Researcher: The target is the U-box domain of the putative E3 ubiquitin-protein ligase LIN from Medicago truncatula: KPPKDFVCPITGQIFSDPVTLETGQTYERKAIQEWLGTGNTTCPITRQALSANILPKTNYVLKRLIVSWKEQNPEL

The starting antibody Fv, numbered sequentially along each chain, is: VH: QVQLVQSGAEVKKPGASVKVSCKASGYTFTDYLIHWVRQAPGQGLEWMGYINPEFGFTKYNEKFKGKATMTSDTSASTAYMELSSLRSDDTAVYYCARRLVRSVEPLDYWGQGTTVTVSS VL: DIVMTQSPSTLSASVGDRVTITCKASQSVSDDLAWYQQKPGKAPKLLISDASSLQSGVPSRFSGSGSGTEFTLTISSLQPDDFATYFCQQYESYPFTFGQGTKLEIK

The predicted pose of the binder on its target:
């Protein structure tokens, strides 16, 4: 069973491409892109307005932790 | 104590719309996704999509894009699914079911189902 | 889309029998596989999660096994209450998909 922090709070699935917003919150890239693409301008969890010029950044540490966790649980 | 109670059966003519409700009780509504699953008469189960009530985020099975619209009202702990431009092959039982958001889990509690019959 | 194929489509058995239902996925779903029981006119009821984890309140005569692409549901000693239709479902990836169902009938 994956740790809670490896699961996207929007989709309920293990992160494939986790991105972290300027608010510090992490989402699946396609999910947050869809959220913003429907006209939303805020971070889903914090409700804080997002800067138009600051792009979500790949959370490489989390991505690596998920890959490592999967390798340690190969029957997944 | 966990319950998902759906609105009653509907009989509609082709071209009409129907809105099915799914009222949740006994748990924290926003901790769970609400999924919708249909079952045509004598047929198997078919996943239609989900709504994340915390954010209003929806994901649809491609087959039902443009047919189904999923919404929720967190103050009423209720999810809704509207089916538009009904056709006779939309005749089915429609279920809502919940799934914990922050874990990879199956659908643990289901509503009783809402029968939608589309006939001319 | 991940295609879930169940076998057999219909199974006739007697009370006390051991029965096995098989579910095959078109690609790996790891252990993200559920089994549901559905009786006529009722909603599906979750029996097993994560391929083998028995849901609370489900009799211990039910068990599940498998991982990856092949899964089984076993009822060790069939009871009258067990005559129903059984579905497997993968929740590894969207869209979620169900097997076509296995109707378990009294012989």
């Amino acid at each position: 069973k994956p740790p809670k922090d490896f699961v996207c709070p929007i989709t309920g699935q293990i992160f494939s491409d986790p991105v972290t917003l300027e608010t510090g919150q992490t989402y699946e890239r396609k999910a947050i892109q869809e959220w913003l693409g429907t006209g939303n301008t805020t971070c889903p969890i914090t409700r804080q307005a997002l800067s138009a010029n600051i792009l979500p950044k790949t959370n490489y540490v989390l991505k690596r932790l998920i890959v490592s966790w999967k390798e340690q649980n190969p029957e997944l | 104590q966990v319950q998902l109670v759906q609105s009653g059966a509907e009989v509609k003519k082709p071209g009409a719309s129907v809105k099915v409700s799914c009222k949740a009780s006994g748990y924290t509504f926003t901790d769970y996704l609400i999924h919708w699953v249909r079952q045509a008469p004598g047929q198997g189960l078919e996943w239609m999509g989900y709504i994340n009530p915390e954010f209003g985020f929806t994901k649809y099975n491609e087959k039902f894009k443009g047919k189904a619209t999923m919404t929720s009202d967190t103050s009423a702990s209720t999810a809704y699914m509207e089916l538009s431009s009904l056709r006779s092959d939309d005749t089915a039982v429609y279920y809502c079911a919940r799934r914990l958001v922050r874990s990879v889990e199956p659908l643990d509690y289901w509503g009783q189902g809402t029968t939608v019959t589309v006939s001319s | 889309d991940i295609v879930m194929t169940q076998s057999p489509s219909t199974l006739s058995a007697s009370v006390g029998d051991r029965v096995t239902i098989t579910c095959k996925a078109s690609q790996s779903v790891s252990d993200d596989l559920a089994w549901y029981q559905q009786k006529p006119g009722k909603a599906p009821k979750l029996l097993i999660s994560d391929a083998s984890s028995l849901q609370s309140g489900v009799p211990s005569r039910f068990s599940g096994s498998g991982s990856g692409t092949e899964f089984t549901l076993t009822i060790s000693s069939l009871q009258p209450d067990d005559f129903a239709t059984y579905f497997c479902q993968q929740y590894e990836s969207y869209p979620f998909t169900f097997g076509q169902g296995t109707k378990l009938e009294i012989k």

Modeller: All structures and binding outcomes here are computational predictions, not measurements.

Researcher: Is heavy-chain S103E/V104I, in CDR-H3, likely to harm binding?

Modeller: No, it is likely neutral. Heavy-chain E103 rests against target K4, while I104 keeps the valine's contact with target I14, adds P2 and forms a backbone hydrogen bond to K1. Losses elsewhere, including the salt bridge from heavy-chain E105 to target K1, may offset these gains. Neither change is kept.

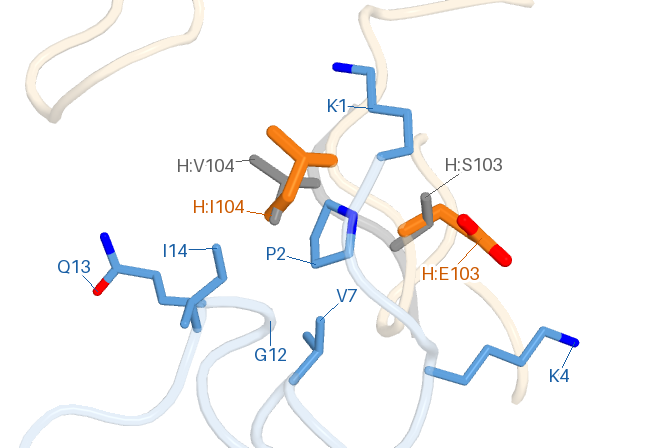
Heavy-chain S103E/V104I beside target K1, P2, K4 and I14, with old side chains gray, new ones orange and target residues blue. Here and below, any dashes link polar atoms that lie close in one sampled model; the discussion ignores those that don't recur across predictions.

Researcher: Up, down or flat: binding after heavy-chain R99E/R102L?

Modeller: Far down, by prediction. In the starting CDR-H3, R99 hydrogen-bonds to target Q13 and the G12 backbone, while heavy-chain R102 lies against target K4 and P9 and bonds to the V7 backbone. Losing those bonds may be costly, but the variant cannot be placed reliably, and neither change can be singled out.

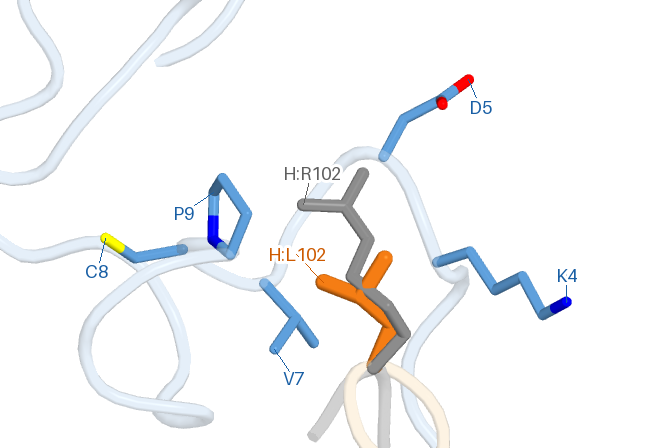
Heavy-chain R102L near target K4, V7 and P9.

Researcher: Is heavy-chain V101L/R102F likely to reinforce the interaction?

Modeller: No, it is likely to undermine it severely. Both original CDR-H3 residues touch target P9. Leucine and phenylalanine side by side might crowd that spot, though there is no trustworthy model of the complex to confirm it.

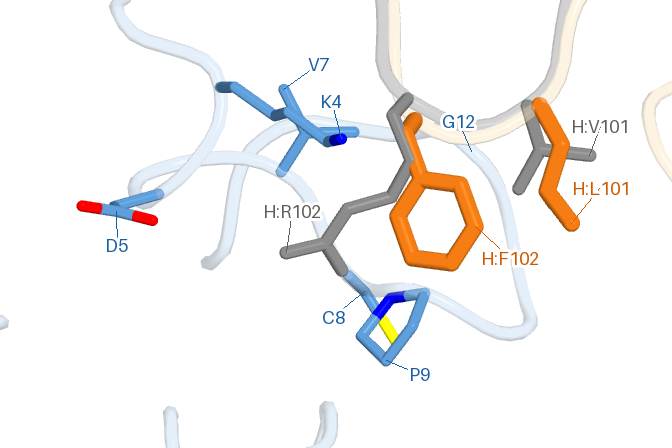
Heavy-chain V101L/R102F near target K4, V7, P9 and G12.

Researcher: Briefly, how does heavy-chain T58K with light-chain S30Y affect binding?

Modeller: It probably erodes predicted binding. Heavy-chain position 58 only grazes target E34 either way, and the CDR-L1 tyrosine meets target L76 as the serine does. Hydrogen bonds from heavy-chain E54 and R102 to target R47 and V7, respectively, disappear, perhaps outweighing new packing elsewhere.

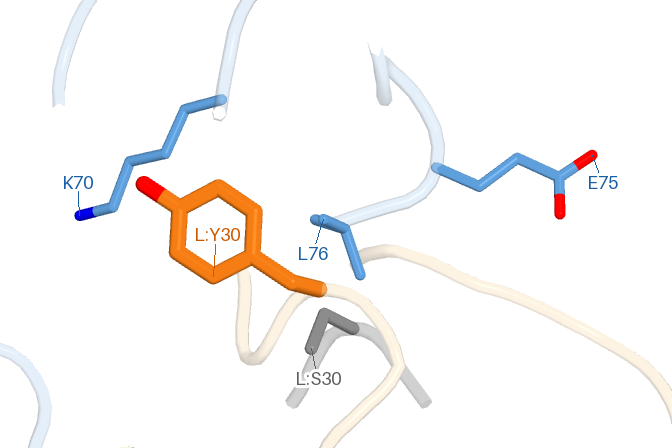
Light-chain S30Y near target K70, E75 and L76.

Researcher: Would heavy-chain F55L/F57I bind less well than the best design so far?

Modeller: No, it is expected to bind about as well, and is not kept. In CDR-H2, L55 retains target I10, P44 and I45 but loses W35. Heavy-chain I57 stays on target I10 and trades A31 and E34 for W35 and P44. This hydrophobic patch seems to accept aliphatic side chains as well as rings.

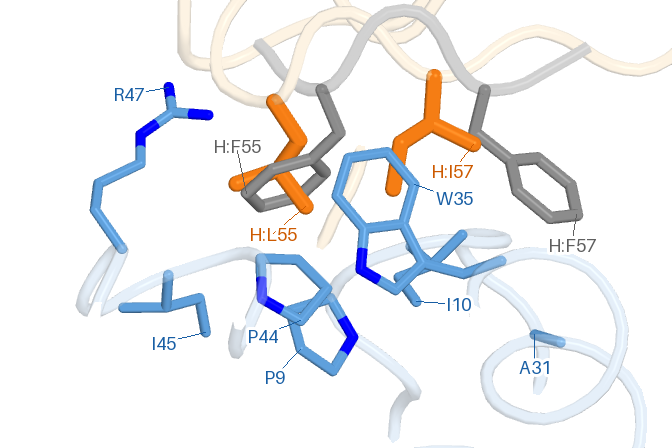
Heavy-chain F55L/F57I near target I10, W35, P44 and I45.

Researcher: Tell me whether heavy-chain L100E raises binding.

Modeller: It doesn't; it lowers predicted binding. Neither side chain at this CDR-H3 position holds a stable contact with the target, so the effect may be indirect. Heavy-chain E105 loses its salt bridge to target K1, and heavy-chain E54 its backbone bond to target R47.

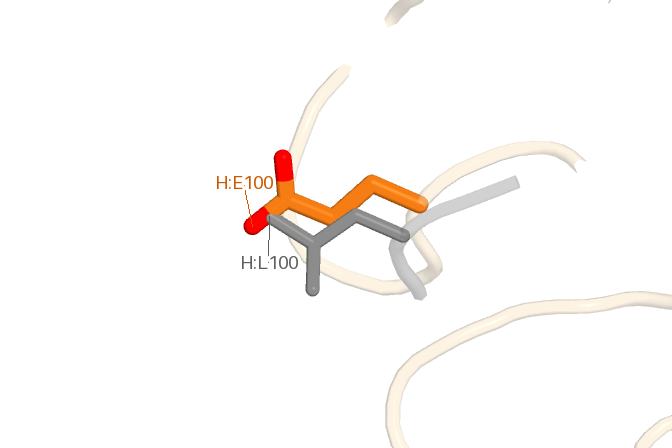
Heavy-chain L100E, with no target residue close enough to be drawn.

Researcher: Is heavy-chain F55Y/R102Y likely to be harmful?

Modeller: Yes, likely very harmful. It adds a hydroxyl at the target's hydrophobic patch around I10 and W35, and removes the arginine that bonds to the backbone of target V7. Either could matter, but the modelled complex is too uncertain to tell.

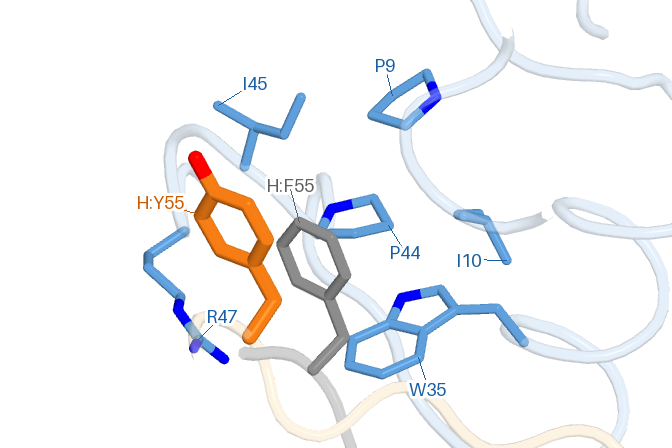
Heavy-chain F55Y near target I10, W35, P44 and I45.

Researcher: Does binding go up, down or stay flat after heavy-chain F57Y/V104L?

Modeller: Up, by prediction, making this the best design so far. Heavy-chain Y57 stays on target I10 and shifts from A31 and E34 to T11, while the longer heavy-chain L104 reaches target P2 as well as I14. Heavy-chain Y50 gains hydrogen bonds to target Q13 and the T11 backbone, although heavy-chain R99 loses its bond to Q13. A closer fit around target T11 or P2 may explain the gain, but neither change is isolated.

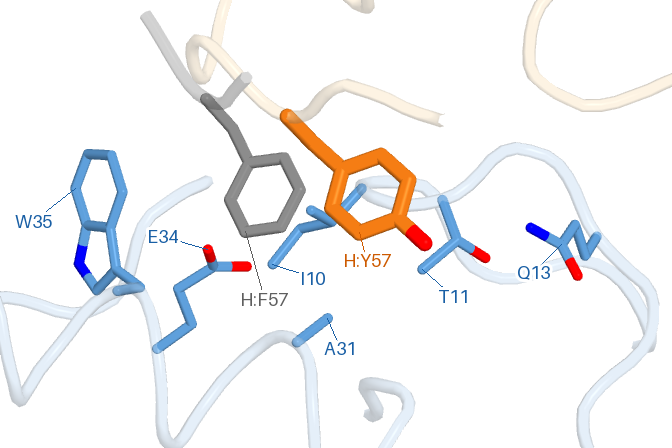
Heavy-chain F57Y near target I10, T11, A31 and E34.

Researcher: With those changes carried forward, is heavy-chain E105G likely to reinforce the interaction?

Modeller: No, it likely leaves it as is, so E105 stays. Glycine gives up this CDR-H3 salt bridge to target K1, but light-chain D31 and D32 form their own. Nearby carboxylates seem able to stand in for one another at this lysine.

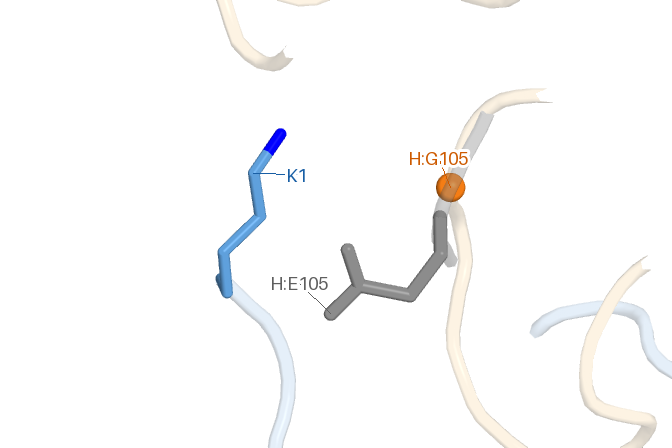
Heavy-chain E105G near target K1.

Researcher: What does heavy-chain L33T with light-chain E92I do to binding?

Modeller: It sharply erodes predicted binding. Beforehand, L33 in CDR-H1 only brushes target G12, and E92 in CDR-L3 only brushes target E75. The variant has no dependable binding arrangement, and such faint contacts don't explain the drop.

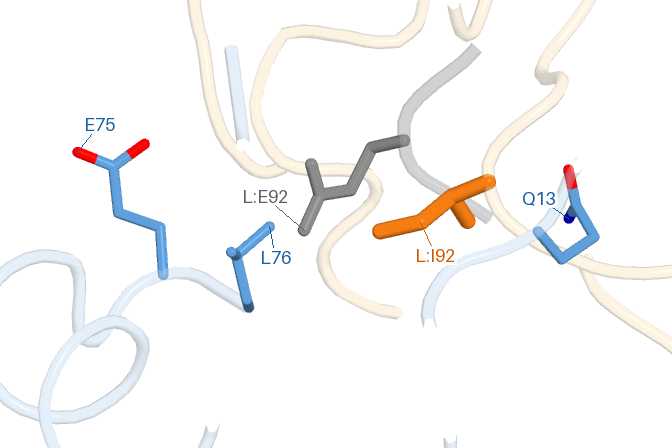
Light-chain E92I near target Q13, E75 and L76.

Researcher: Would heavy-chain F55Y with light-chain E92Y bind less well than the best design so far?

Modeller: Yes, much less well, by prediction. Heavy-chain Y55 keeps target I10, W35 and P44 but loses P9, and light-chain Y92 finds no lasting contact. The salt bridge to target K1 passes from heavy-chain E105 to light-chain D32. A hydroxyl may suit the hydrophobic patch poorly, or light-chain E92 may matter more than its contacts suggest.

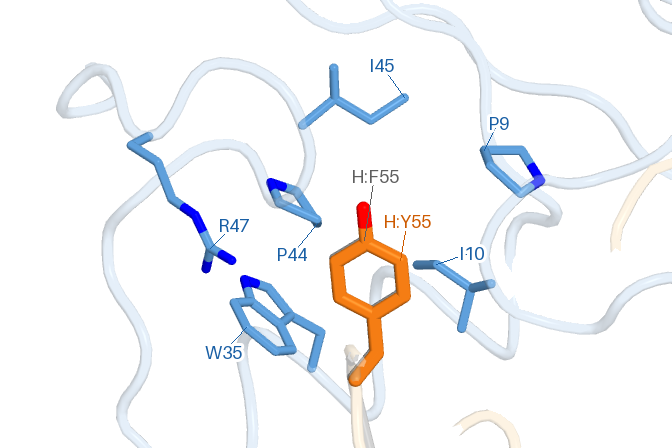
Heavy-chain F55Y near target P9, I10, W35 and P44.

Researcher: Say whether heavy-chain R102D raises binding.

Modeller: It doesn't; predicted binding falls. Aspartate still touches target K4, but forms no salt bridge with it. The arginine's contact with target P9 and its bonds to the K4 and V7 backbone are gone, suggesting that a short acidic side chain cannot span this surface.

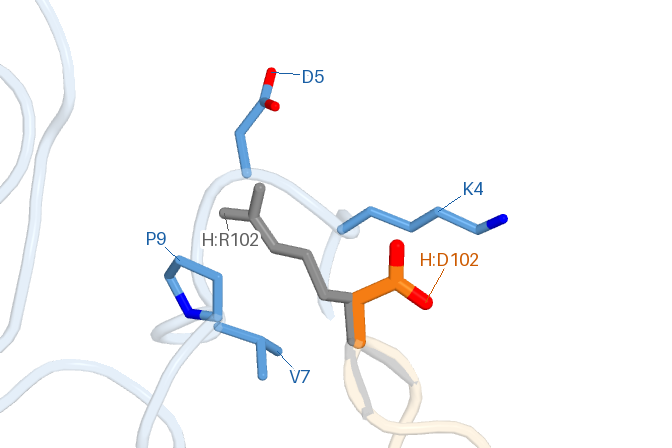
Heavy-chain R102D near target K4, D5, V7 and P9.

Researcher: Is heavy-chain E54D/L104W likely to hurt binding?

Modeller: Yes, it likely does. In CDR-H2, either acid at position 54 scarcely reaches target R47. Heavy-chain W104 keeps target P2 and gains a backbone bond to K1, but leaves I14 for Q13, while heavy-chain E105 loses target K1. The indole may be too bulky for the leucine's place, though this trial doesn't separate the changes.

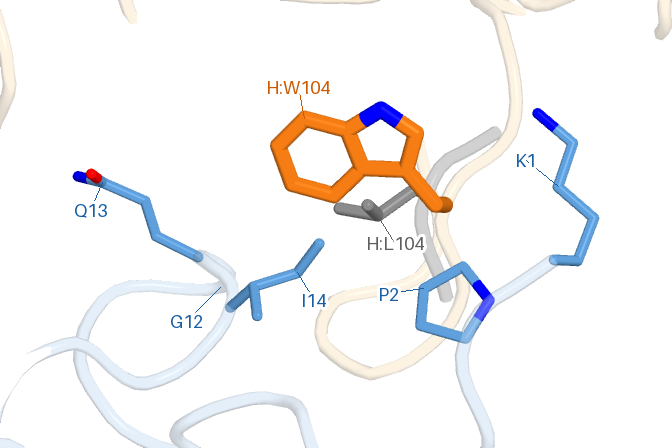
Heavy-chain L104W near target K1, P2, Q13 and I14.

Researcher: Up, down or flat: heavy-chain L100E, now alongside F57Y/V104L?

Modeller: Slightly up in the prediction, so it joins the best design so far. Where leucine has no stable contact, glutamate forms a salt bridge with target K4. The same change is unfavorable in the starting design, so the changes kept since may position the loop to reach that lysine.

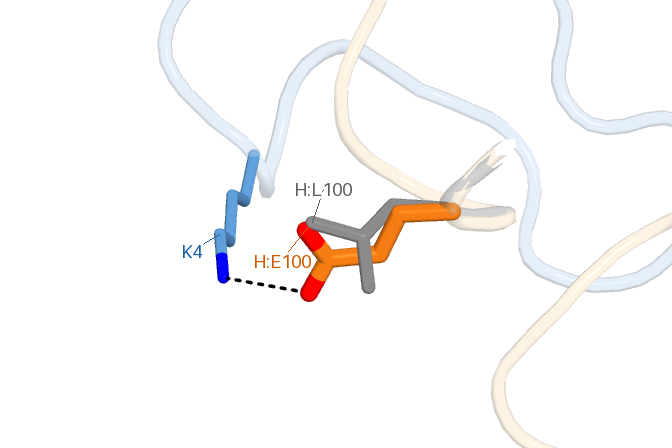
Heavy-chain L100E near target K4.

Researcher: Is the interaction likely to be reinforced by heavy-chain Y57F/S103E?

Modeller: No, it is likely undermined. Heavy-chain F57 touches target I10 and T11 just as tyrosine does. Heavy-chain E103 gains a salt bridge to target K4 while heavy-chain E100 loses its own, so the glutamates may be competing. Light-chain E92 also comes close to the like-charged target E75. The missing hydroxyl could contribute too.

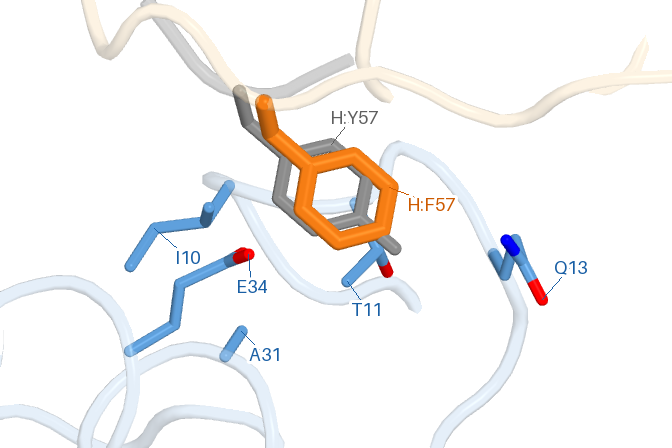
Heavy-chain Y57F near target I10, T11 and E34.

Researcher: Explain briefly how heavy-chain F55V/R102F affects binding.

Modeller: It boosts predicted binding, and both changes are kept. The smaller heavy-chain V55 gives up target P9, I10 and W35, keeps P44 and adds I45. Heavy-chain F102 covers target K4, V7 and P9 without the arginine's hydrogen bonds, suggesting that packing can suffice there.

CDR-H2 also exchanges hydrogen bonds: heavy-chain Y57 gains one to target E34, heavy-chain E54 regains its backbone bond to target R47, and heavy-chain Y50 replaces N52 at the backbone of target I10. Neither change earns the credit alone. Since R102F fares badly with V101L in the starting design, its value seems to depend on its surroundings.

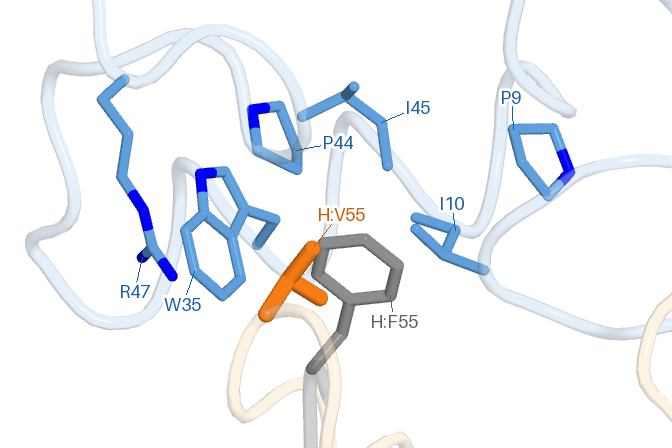
Heavy-chain F55V near target I10, W35, P44 and I45.

Researcher: Which design is best overall?

Modeller: The one carrying heavy-chain F55V/F57Y/L100E/R102F/V104L, with the light chain unchanged. Its interface is modelled with confidence, and it is predicted to bind far better than the start: VH: QVQLVQSGAEVKKPGASVKVSCKASGYTFTDYLIHWVRQAPGQGLEWMGYINPEVGYTKYNEKFKGKATMTSDTSASTAYMELSSLRSDDTAVYYCARREVFSLEPLDYWGQGTTVTVSS VL: DIVMTQSPSTLSASVGDRVTITCKASQSVSDDLAWYQQKPGKAPKLLISDASSLQSGVPSRFSGSGSGTEFTLTISSLQPDDFATYFCQQYESYPFTFGQGTKLEIK

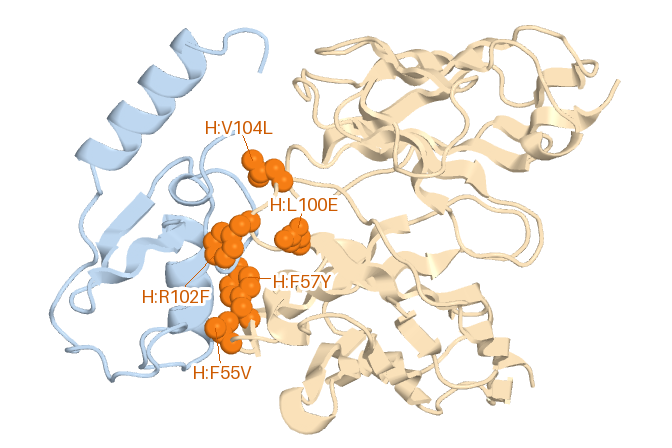
The whole final complex, with the target pale blue, the binder pale orange and side chains that differ from the start as orange spheres.

Researcher: What does this target want from a binder?

Modeller: The predictions favor hydrogen bonds along the target backbone from P9 to G12, supplied by heavy-chain Y50, N52 and R99 and light-chain Y94. Target Q13 is held by heavy-chain R99 and the backbones of light-chain Y91 and E92.

Around that center they favor hydrophobic packing. On the heavy chain, that means a nonpolar residue at 55 for target P44 and I45, tyrosine at 57 for target I10, E34 and W35, and valine at 101 for target P9. Heavy-chain 102 suits a side chain that spans target K4 to P9, such as arginine or, alongside heavy-chain V55, phenylalanine. Heavy-chain 104 suits a medium aliphatic residue against target P2.

Acids near the target's lysines depend on context. Light-chain D50 pairs with target K1, but heavy-chain E105 appears dispensable, and the bridge from heavy-chain E100 to target K4 is not among the final contacts.

The predictions disfavor aspartate at heavy-chain 102. From paired changes, and so less certainly, they also argue against heavy-chain R99E, V101L, F55Y and L104W, against adding heavy-chain E103 when E100 is present, and against replacing light-chain E92 with isoleucine or tyrosine.